# Side-chain replacements in an antibody Fv designed against an Arm DNA-binding domain

The target was an Arm DNA-binding domain-containing protein from Pseudomonadota.

Target sequence: MLTDKACRQAKGVEKPYKLSDARGLYLYVTPTGFRSWRWKYRFAGKEKRLTFGPYPDITLAKAREQRDDAA

Starting Fv, numbered sequentially along each chain: VH: EVKLVESGGGLVAPGGSLKLSCAASGFTVNDYLMSWVRQTPEKRLEWVAYILAYINVAYYPDTVKGRFTISRDNAKNTLYLQMSSLKSEDTAIYYCIRRRGSNVYWGQGTTLTVSS VL: DVLMTQTPLSLPVSLGDQASISCRSSQTLYNEDFGYQIEWYLQKPGQSPKLLIYRVSNRASGVPDRFSGSGSGTDFTLKISRVEAEDLGVYYCFQRSVELRTFGGGTKLEIK

Predicted starting complex, target first:
């Protein structure tokens, strides 16, 4: 499970990376340090992905709400 | 007190356009998943659109995709449904709905009739 | 699309009877993260629908305990243990397990 501290402290590195929460939600971090929420889910056996919005405008709590509403 | 008040329904000829409004009070529209659901004269319920909280990502069934657009105006705290290329099958009561998880609130509805 | 088939379409009862309404989906609705996102609604005459049951079996706030939901896979059931006059109306099942949400066709609960 992700924490607010981990989201706030996430920094850009050479390659983009992700910080996983739960139930398919993760924070995507670009090399420039841009952070955005993505949600990975399965439909009809296929993996799909949604982008929820930028951190910190969308907080961890708000992103979790979006995931649960979209489910 | 949470309120959802739909308006803008009426009588429209086939092929016409109409924009429904849902004025919200007691909460901020942008903070919730918002939906439109319609009820046909045969009493069937059909989901027709939803828009995610905080971002302009929307979903539609194939029956209305390309003809209907859900949107919101945060300054007016209002949800919209823009409808075009209307067909007789679109005749229904249109409900505005607020969702937060399993907490669901329905408006009272506004009626669209598509007839010659 | 996921088809939700409700039976019966009309359910005449006497007050105090038990009522049972079935909803069947055209495919399994299980999600490993969220389980089954099945909801039941009651629409009384002249009103908008109101949520009764969420996630198959959880009663919404203020819903009497004579209402119960159950099911898994493709088969879901709403039961009313003792029908009261305020329970009359049209019942709908609803799935939001996939992005394309769908309702059942409705079951009218009415007095014999």
């Amino acid at each position: 499970m992700l924490t607010d501290k981990a989201c706030r402290q996430a920094k850009g590195v050479e390659k983009p990376y992700k910080l996983s929460d739960a139930r398919g939600l993760y924070l995507y971090v670009t090399p420039t340090g841009f952070r955005s929420w993505r949600w990975k889910y399965r439909f009809a056996g296929k993996e799909k992905r949604l982008t929820f919005g930028p951190y910190p405008d969308i907080t961890l709590a708000k992103a979790r709400e979006q995931r649960d509403d979209a489910a | 007190e949470v309120k959802l008040v739909e308006s803008g329904g009426g009588l429209v000829a086939p092929g016409g356009s109409l924009k429904l409004s849902c004025a919200a009070s007691g909460f901020t529209v942008n903070d919730y998943l918002m939906s439109w659901v319609r009820q046909t004269p045969e009493k069937r319920l059909e989901w027709v659109a939803y828009i995610l909280a905080y971002i302009n990502v929307a979903y539609y069934p194939d029956t209305v995709k390309g003809r209907f657009t859900i949107s919101r105006d945060n300054a007016k705290n209002t949800l919209y449904l823009q409808m075009s290329s209307l067909k007789s099958e679109d005749t229904a009561i249109y409900y505005c709905i607020r969702r937060r998880g399993s907490n669901v609130y329905w408006g009272q509805g506004t009626t669209l009739t598509v007839s010659s | 699309d996921v088809l939700m088939t409700q039976t019966p379409l009309s359910l005449p009862v006497s007050l105090g009877d038990q009522a049972s309404i079935s909803c069947r989906s055209s495919q399994t609705l299980y999600n490993e993260d969220f389980g089954y996102q099945i909801e039941w609604y009651l629409q009384k005459p002249g009103q908008s629908p109101k949520l009764l049951i969420y996630r198959v079996s959880n009663r919404a706030s203020g819903v009497p305990d004579r209402f119960s939901g159950s099911g898994s896979g493709t088969d879901f059931t709403l039961k009313i243990s003792r029908v009261e006059a305020e329970d009359l109306g049209v019942y709908y099942c609803f799935q939001r397990s996939v992005e394309l949400r769908t309702f059942g066709g409705g079951t009218k609960l009415e007095i014999k």

All structures, and every gain, loss or retention of binding, were computed rather than measured.

## 1. Heavy-chain Leu33→His + Ala53→Leu

In the starting design, heavy-chain Leu33 lay against target Asp69, and the backbone of heavy-chain Ala53 hydrogen-bonded to target Gln66. Predicted affinity decreased sharply, leaving the starting design as the current lead. The mutant could not be placed reliably on the target, and neither replacement could be blamed alone.

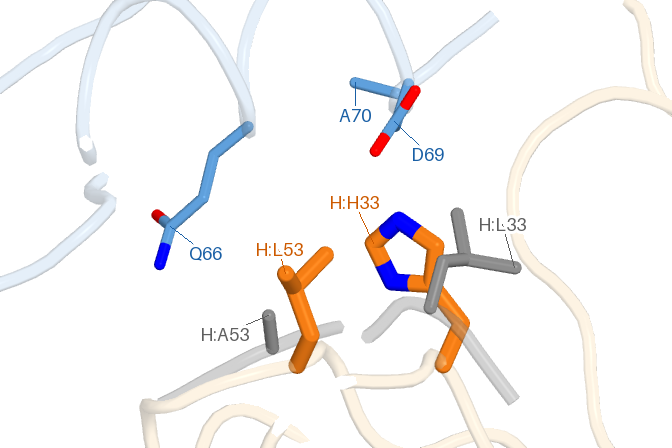
Heavy-chain Leu33→His + Ala53→Leu near target Gln66, Asp69 and Ala70, with old side chains gray, new ones orange and target residues blue. Here and below, any dashes link polar atoms that lie close in one sampled model; the discussion ignores those that don't recur across predictions.

## 2. Heavy-chain Ile55→Gly

Heavy-chain Ile55 rested on target Phe52. Removing its side chain left predicted affinity essentially unchanged, and the current lead was kept. Glycine made no stable contact, while light-chain Val2 now met target Phe43. The isoleucine appeared dispensable.

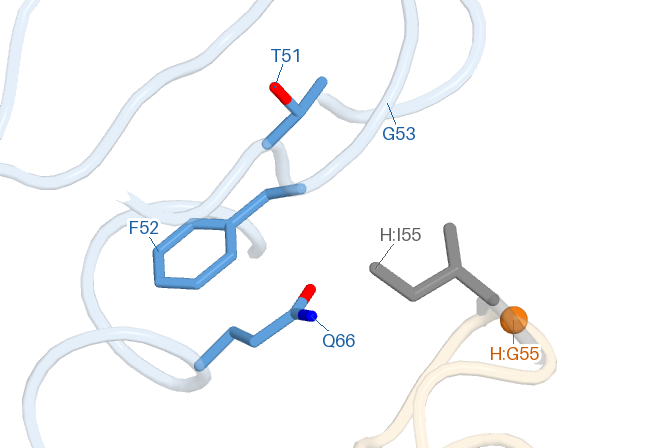
Heavy-chain Ile55→Gly beside target Thr51, Phe52 and Gly53.

## 3. Heavy-chain Ala53→Arg

Arginine replaced the alanine whose backbone bonded to target Gln66. This was predicted to weaken binding and was not retained. No dependable complex emerged, but a backbone so close to the target helix may leave little room for a long side chain.

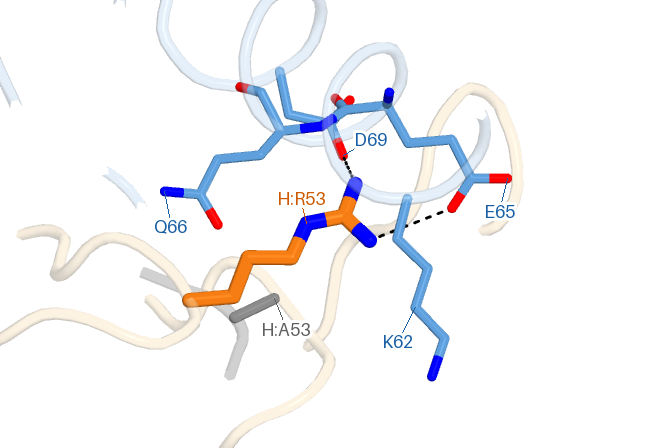
Heavy-chain Ala53→Arg with target Lys62, Glu65, Gln66 and Asp69.

## 4. Heavy-chain Arg100→Lys + light-chain Phe34→Trp

Heavy-chain Arg100 formed salt bridges with target Glu65 and Asp69, while light-chain Phe34 sat among target Arg23, Trp39, Arg67 and Ala71. Predicted affinity decreased, and the pair was dropped. The binding geometry was uncertain. Since charge and aromaticity were conserved, side-chain shape probably mattered at one or both sites.

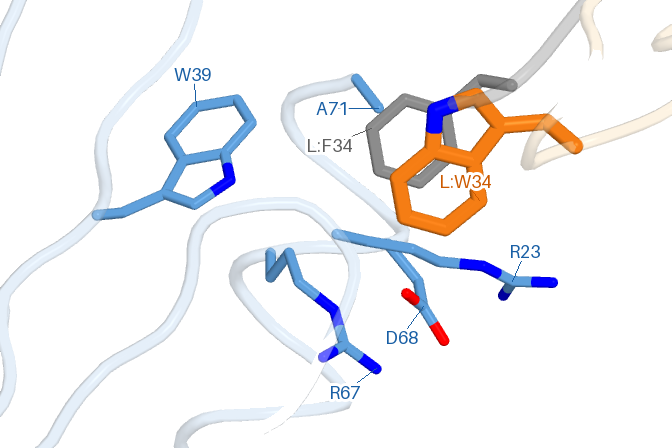
Light-chain Phe34→Trp among target Arg23, Trp39, Arg67 and Ala71.

## 5. Light-chain Val98→Ile + Arg101→Tyr

Light-chain Val98 touched target Phe43, and light-chain Arg101 hydrogen-bonded to the backbone of target Ala70. The mutant was predicted to weaken binding and was set aside. Without a reliable structure, loss of the arginine's bond could not be distinguished from crowding by isoleucine.

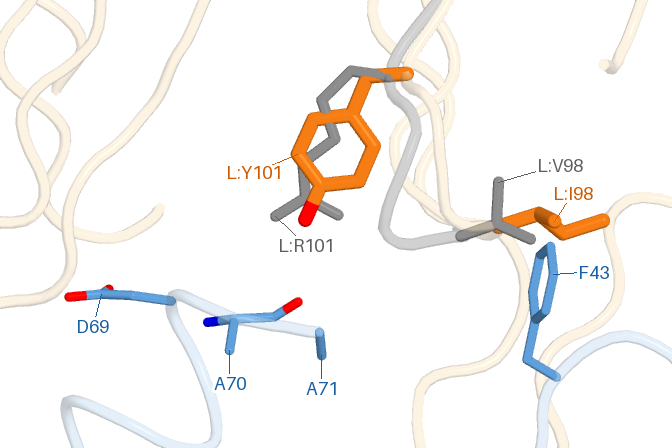
Light-chain Val98→Ile + Arg101→Tyr, overlaid on the earlier design's pose, near target Phe43 and Ala70.

## 6. Heavy-chain Tyr54→Glu

Heavy-chain Tyr54 lay across target Ile58, Lys62 and Gln66. With glutamate, predicted affinity decreased greatly, so tyrosine stayed. The mutant's placement was unresolved, but any attraction to the lysine apparently could not make up for the ring.

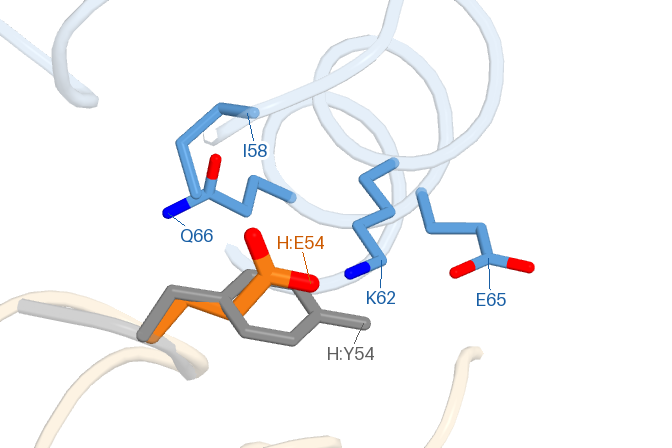
Heavy-chain Tyr54→Glu, superimposed on the earlier design's pose, with target Ile58, Lys62 and Gln66.

## 7. Heavy-chain Tyr54→Asp + light-chain Val98→Tyr

The same tyrosine became aspartate, while the light-chain valine touching target Phe43 became tyrosine. A large decrease in predicted affinity excluded the pair. No trustworthy complex was obtained. Losing the heavy-chain ring was a plausible cause, although the light-chain replacement may have contributed.

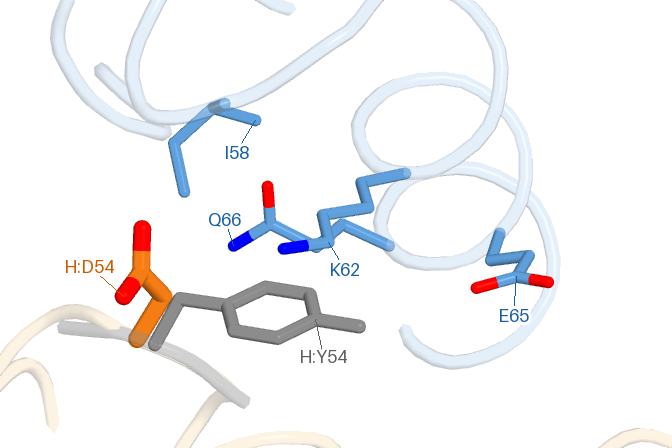
Heavy-chain Tyr54→Asp, laid onto the earlier design's pose, beside target Ile58, Lys62 and Gln66.

## 8. Heavy-chain Tyr54→Gly

Glycine removed the side chain covering target Ile58, Lys62 and Gln66 without adding charge. It was predicted to weaken binding severely and was rejected. Although its contacts could not be assigned, all the mutants at this position pointed toward a need for tyrosine's broad packing surface.

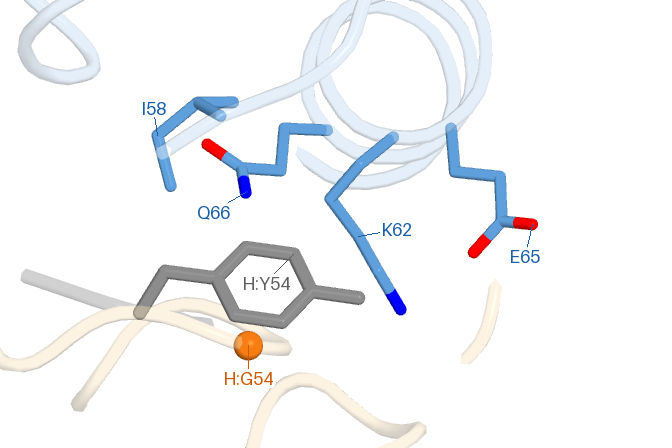
Heavy-chain Tyr54→Gly facing target Ile58, Lys62 and Gln66.

## 9. Heavy-chain Leu52→Ser

Heavy-chain Leu52 only grazed target Phe52 and Ala70. Serine decreased predicted affinity and was not adopted. The model gave no clear binding mode, but a small polar group may suit this nonpolar patch poorly.

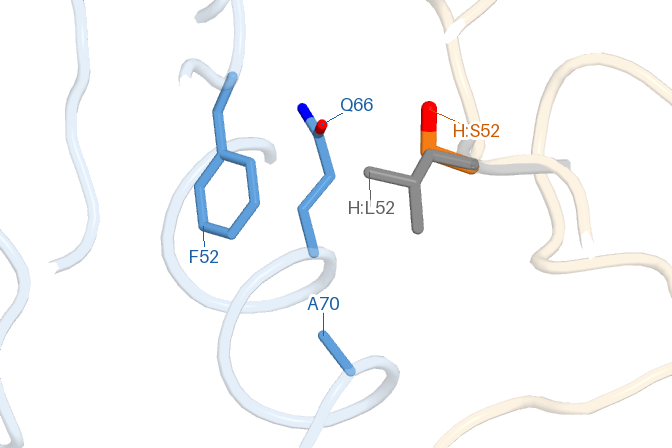
Heavy-chain Leu52→Ser near target Phe52, Gln66 and Ala70.

## 10. Heavy-chain Leu33→Gly

The leucine resting against target Asp69 was reduced to glycine. Predicted affinity decreased, and the current lead stood. The complex was poorly defined; lost packing or a more flexible loop could have been responsible.

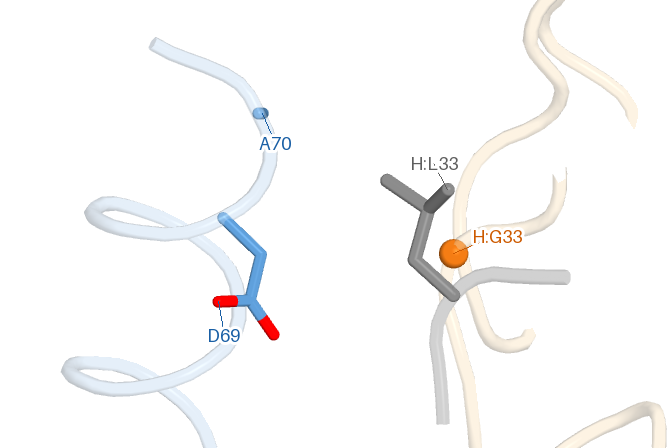
Heavy-chain Leu33→Gly beside target Asp69 and Ala70.

## 11. Heavy-chain Ile55→Asn

A polar amide replaced the isoleucine on target Phe52. Predicted affinity held roughly steady, and the replacement was not carried forward. Asparagine instead hydrogen-bonded to the backbone of target Thr51. Together with the glycine mutant, this suggested a permissive position.

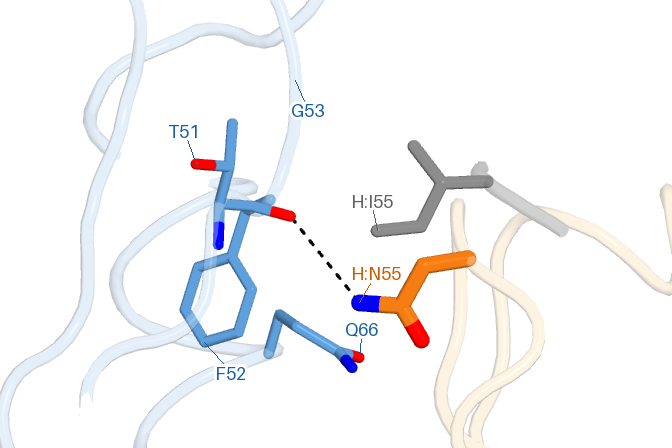
Heavy-chain Ile55→Asn with target Thr51, Phe52 and Gly53.

## 12. Heavy-chain Arg100→Leu + light-chain Asp33→His

Heavy-chain Arg100 paired with target Glu65 and Asp69, and light-chain Asp33 contacted target Arg23. Replacing both was predicted to weaken binding markedly, and neither was kept. The mutant had no well-defined placement. Lost charge complementarity was a likely cause, though it could not be assigned to either site.

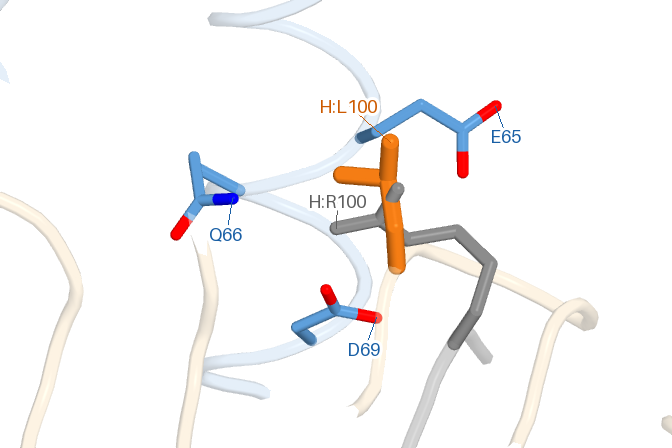
Heavy-chain Arg100→Leu opposite target Glu65, Gln66 and Asp69.

## 13. Heavy-chain Gly101→Arg

Heavy-chain Gly101 hydrogen-bonded through its backbone to target Asp69. With arginine, predicted affinity increased greatly, and the mutant became the current lead. The backbone bond survived, while the new side chain lay against target Asp68 and formed a salt bridge with it. The gain probably came from engaging another carboxylate on this acidic stretch of helix.

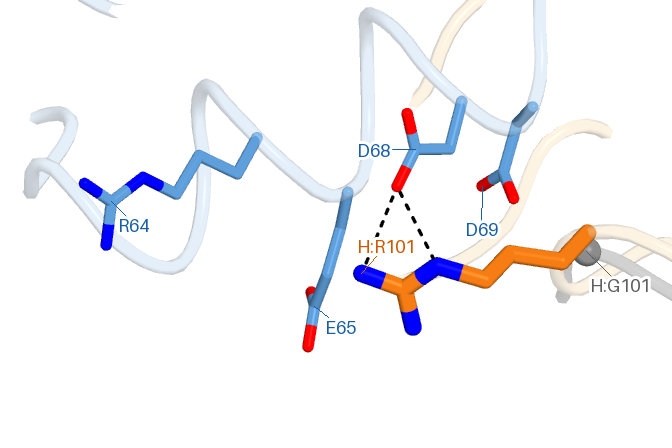
Heavy-chain Gly101→Arg alongside target Glu65, Asp68 and Asp69.

## 14. Heavy-chain Leu52→Phe

In the current lead, heavy-chain Leu52 leaned on target Phe52. Phenylalanine made little difference to predicted affinity, so leucine remained. The ring reached target Leu50, Phe52 and Ala70. The patch seemed to accept either hydrophobic residue, but the wider contact brought no evident benefit.

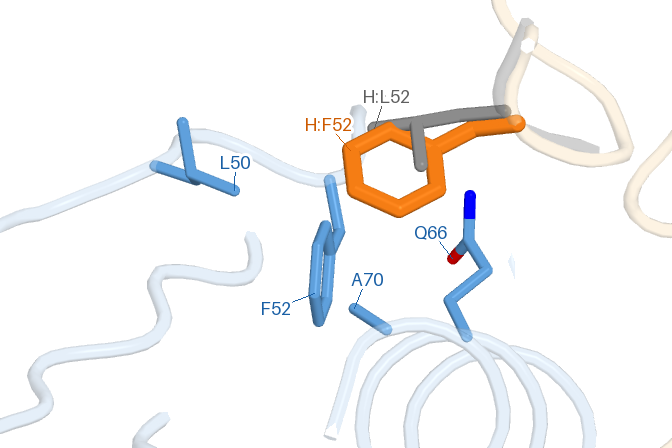
Heavy-chain Leu52→Phe among target Leu50, Phe52 and Ala70.

## 15. Light-chain Phe34→Thr

Threonine replaced the ring surrounded by target Arg23, Trp39, Arg67 and Ala71. Predicted affinity decreased steeply, and the mutant was discarded. Of those contacts, only that with Ala71 persisted. Threonine was presumably too short to reach the tryptophan and arginines, whose flat groups pack well against aromatic rings.

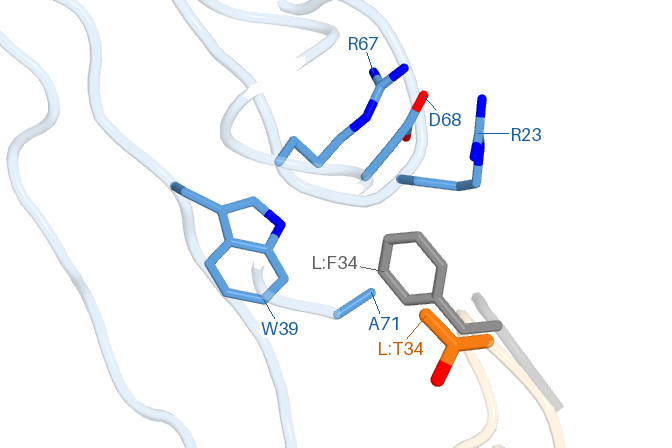
Light-chain Phe34→Thr with target Arg23, Trp39, Arg67 and Ala71.

## 16. Light-chain Leu100→Ser

Light-chain Leu100 had no consistent contact with the target. Serine was predicted to strengthen binding greatly and joined the current lead. It touched target Phe43, while light-chain Val98 gained contacts with target Trp39 and Tyr41, and light-chain Phe34 with target Asp68. The smaller residue may have let its loop settle closer to the target strand.

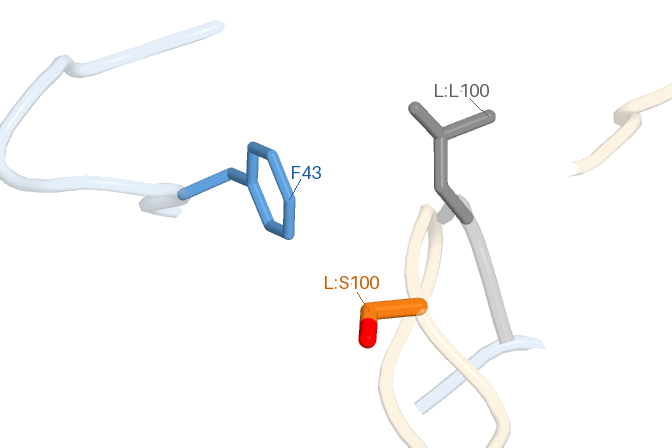
Light-chain Leu100→Ser beside target Phe43.

## 17. Heavy-chain Leu52→Phe + light-chain Ser97→Asp

Heavy-chain Leu52 now brushed target Leu50, Phe52 and Ala70, and light-chain Ser97 made marginal contact with target Phe43, Ala70 and Ala71. Predicted affinity increased, and both replacements entered the current lead.

Phenylalanine packed against the residues leucine had brushed, and aspartate against target Phe43. Heavy-chain Leu33 and Tyr50 gained contact with target Ala70, and heavy-chain Val57 with target Leu50. Light-chain Phe34 left target Asp68, and light-chain Val98 lost its packing and backbone hydrogen bond with target Ala70. Fuller hydrophobic packing may have helped, but phenylalanine alone had been neutral earlier, so the gain could have depended on the aspartate or on light-chain Ser100.

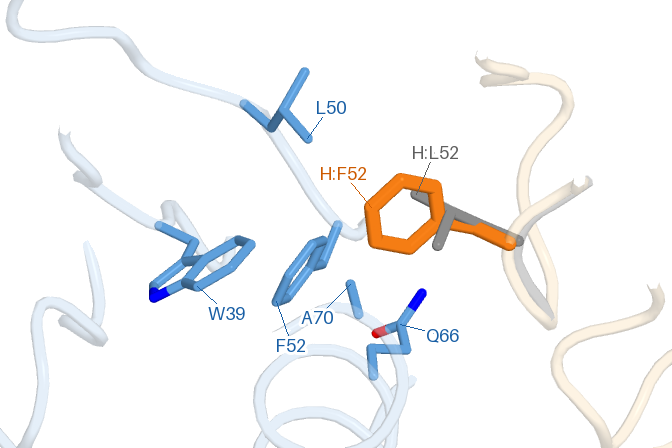
Heavy-chain Leu52→Phe near target Trp39, Leu50, Phe52 and Ala70.

## 18. Heavy-chain Phe52→Leu + light-chain Val98→Thr

Heavy-chain Phe52 covered target Leu50, Phe52 and Ala70, while light-chain Val98 lay against target Trp39 and Tyr41. The pair was predicted to weaken binding and was not retained.

Leucine kept only target Ala70, and the contacts just gained by heavy-chain Leu33, Tyr50 and Val57 disappeared. Threonine kept target Tyr41 and hydrogen-bonded to the backbone of target Ala70 through both its backbone and side chain. Light-chain Arg101 also gained a bond to the backbone of target Ala71. These bonds apparently did not offset the lost packing, though neither replacement was isolated here.

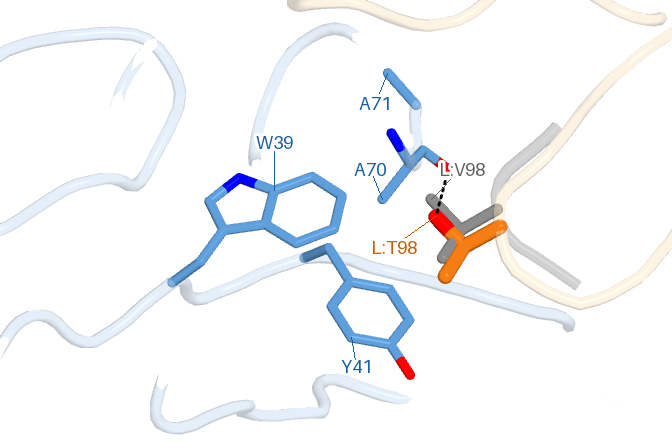
Light-chain Val98→Thr with target Trp39, Tyr41, Ala70 and Ala71.

## The final design and the target's preferences

Mutant 17 was the best overall, carrying heavy-chain Leu52→Phe + Gly101→Arg and light-chain Ser97→Asp + Leu100→Ser. Its predicted affinity was far above that of the starting design, and its interface was modelled with confidence.

Final Fv: VH: EVKLVESGGGLVAPGGSLKLSCAASGFTVNDYLMSWVRQTPEKRLEWVAYIFAYINVAYYPDTVKGRFTISRDNAKNTLYLQMSSLKSEDTAIYYCIRRRRSNVYWGQGTTLTVSS VL: DVLMTQTPLSLPVSLGDQASISCRSSQTLYNEDFGYQIEWYLQKPGQSPKLLIYRVSNRASGVPDRFSGSGSGTDFTLKISRVEAEDLGVYYCFQRDVESRTFGGGTKLEIK

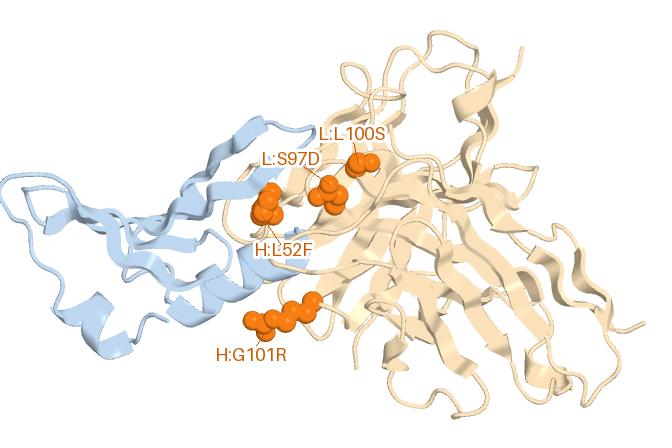
The final complex, with the target pale blue, the binder pale orange and side chains differing from the start as orange spheres.

The predictions favored arginines at heavy-chain 100 and 101, facing target Glu65, Asp68 and Asp69. They also favored aromatic packing, with heavy-chain Tyr54 across target Ile58, Lys62 and Gln66, and light-chain Phe34 among target Arg23, Trp39 and Arg67. Along target Trp39, Tyr41 and Phe43, the preferred light-chain loop had a small serine at 100, accompanied by Asp97 and Val98, whose separate contributions were untested. Heavy-chain 52 suited a sizeable hydrophobic residue, whereas heavy-chain 55 tolerated glycine or asparagine.

The predictions disfavored removing the rings at heavy-chain 54 or light-chain 34, truncating heavy-chain Leu33, and placing serine at heavy-chain 52 or a long side chain at heavy-chain 53. Replacing heavy-chain Arg100 or light-chain Arg101 also looked unfavorable, although that evidence came only from paired replacements.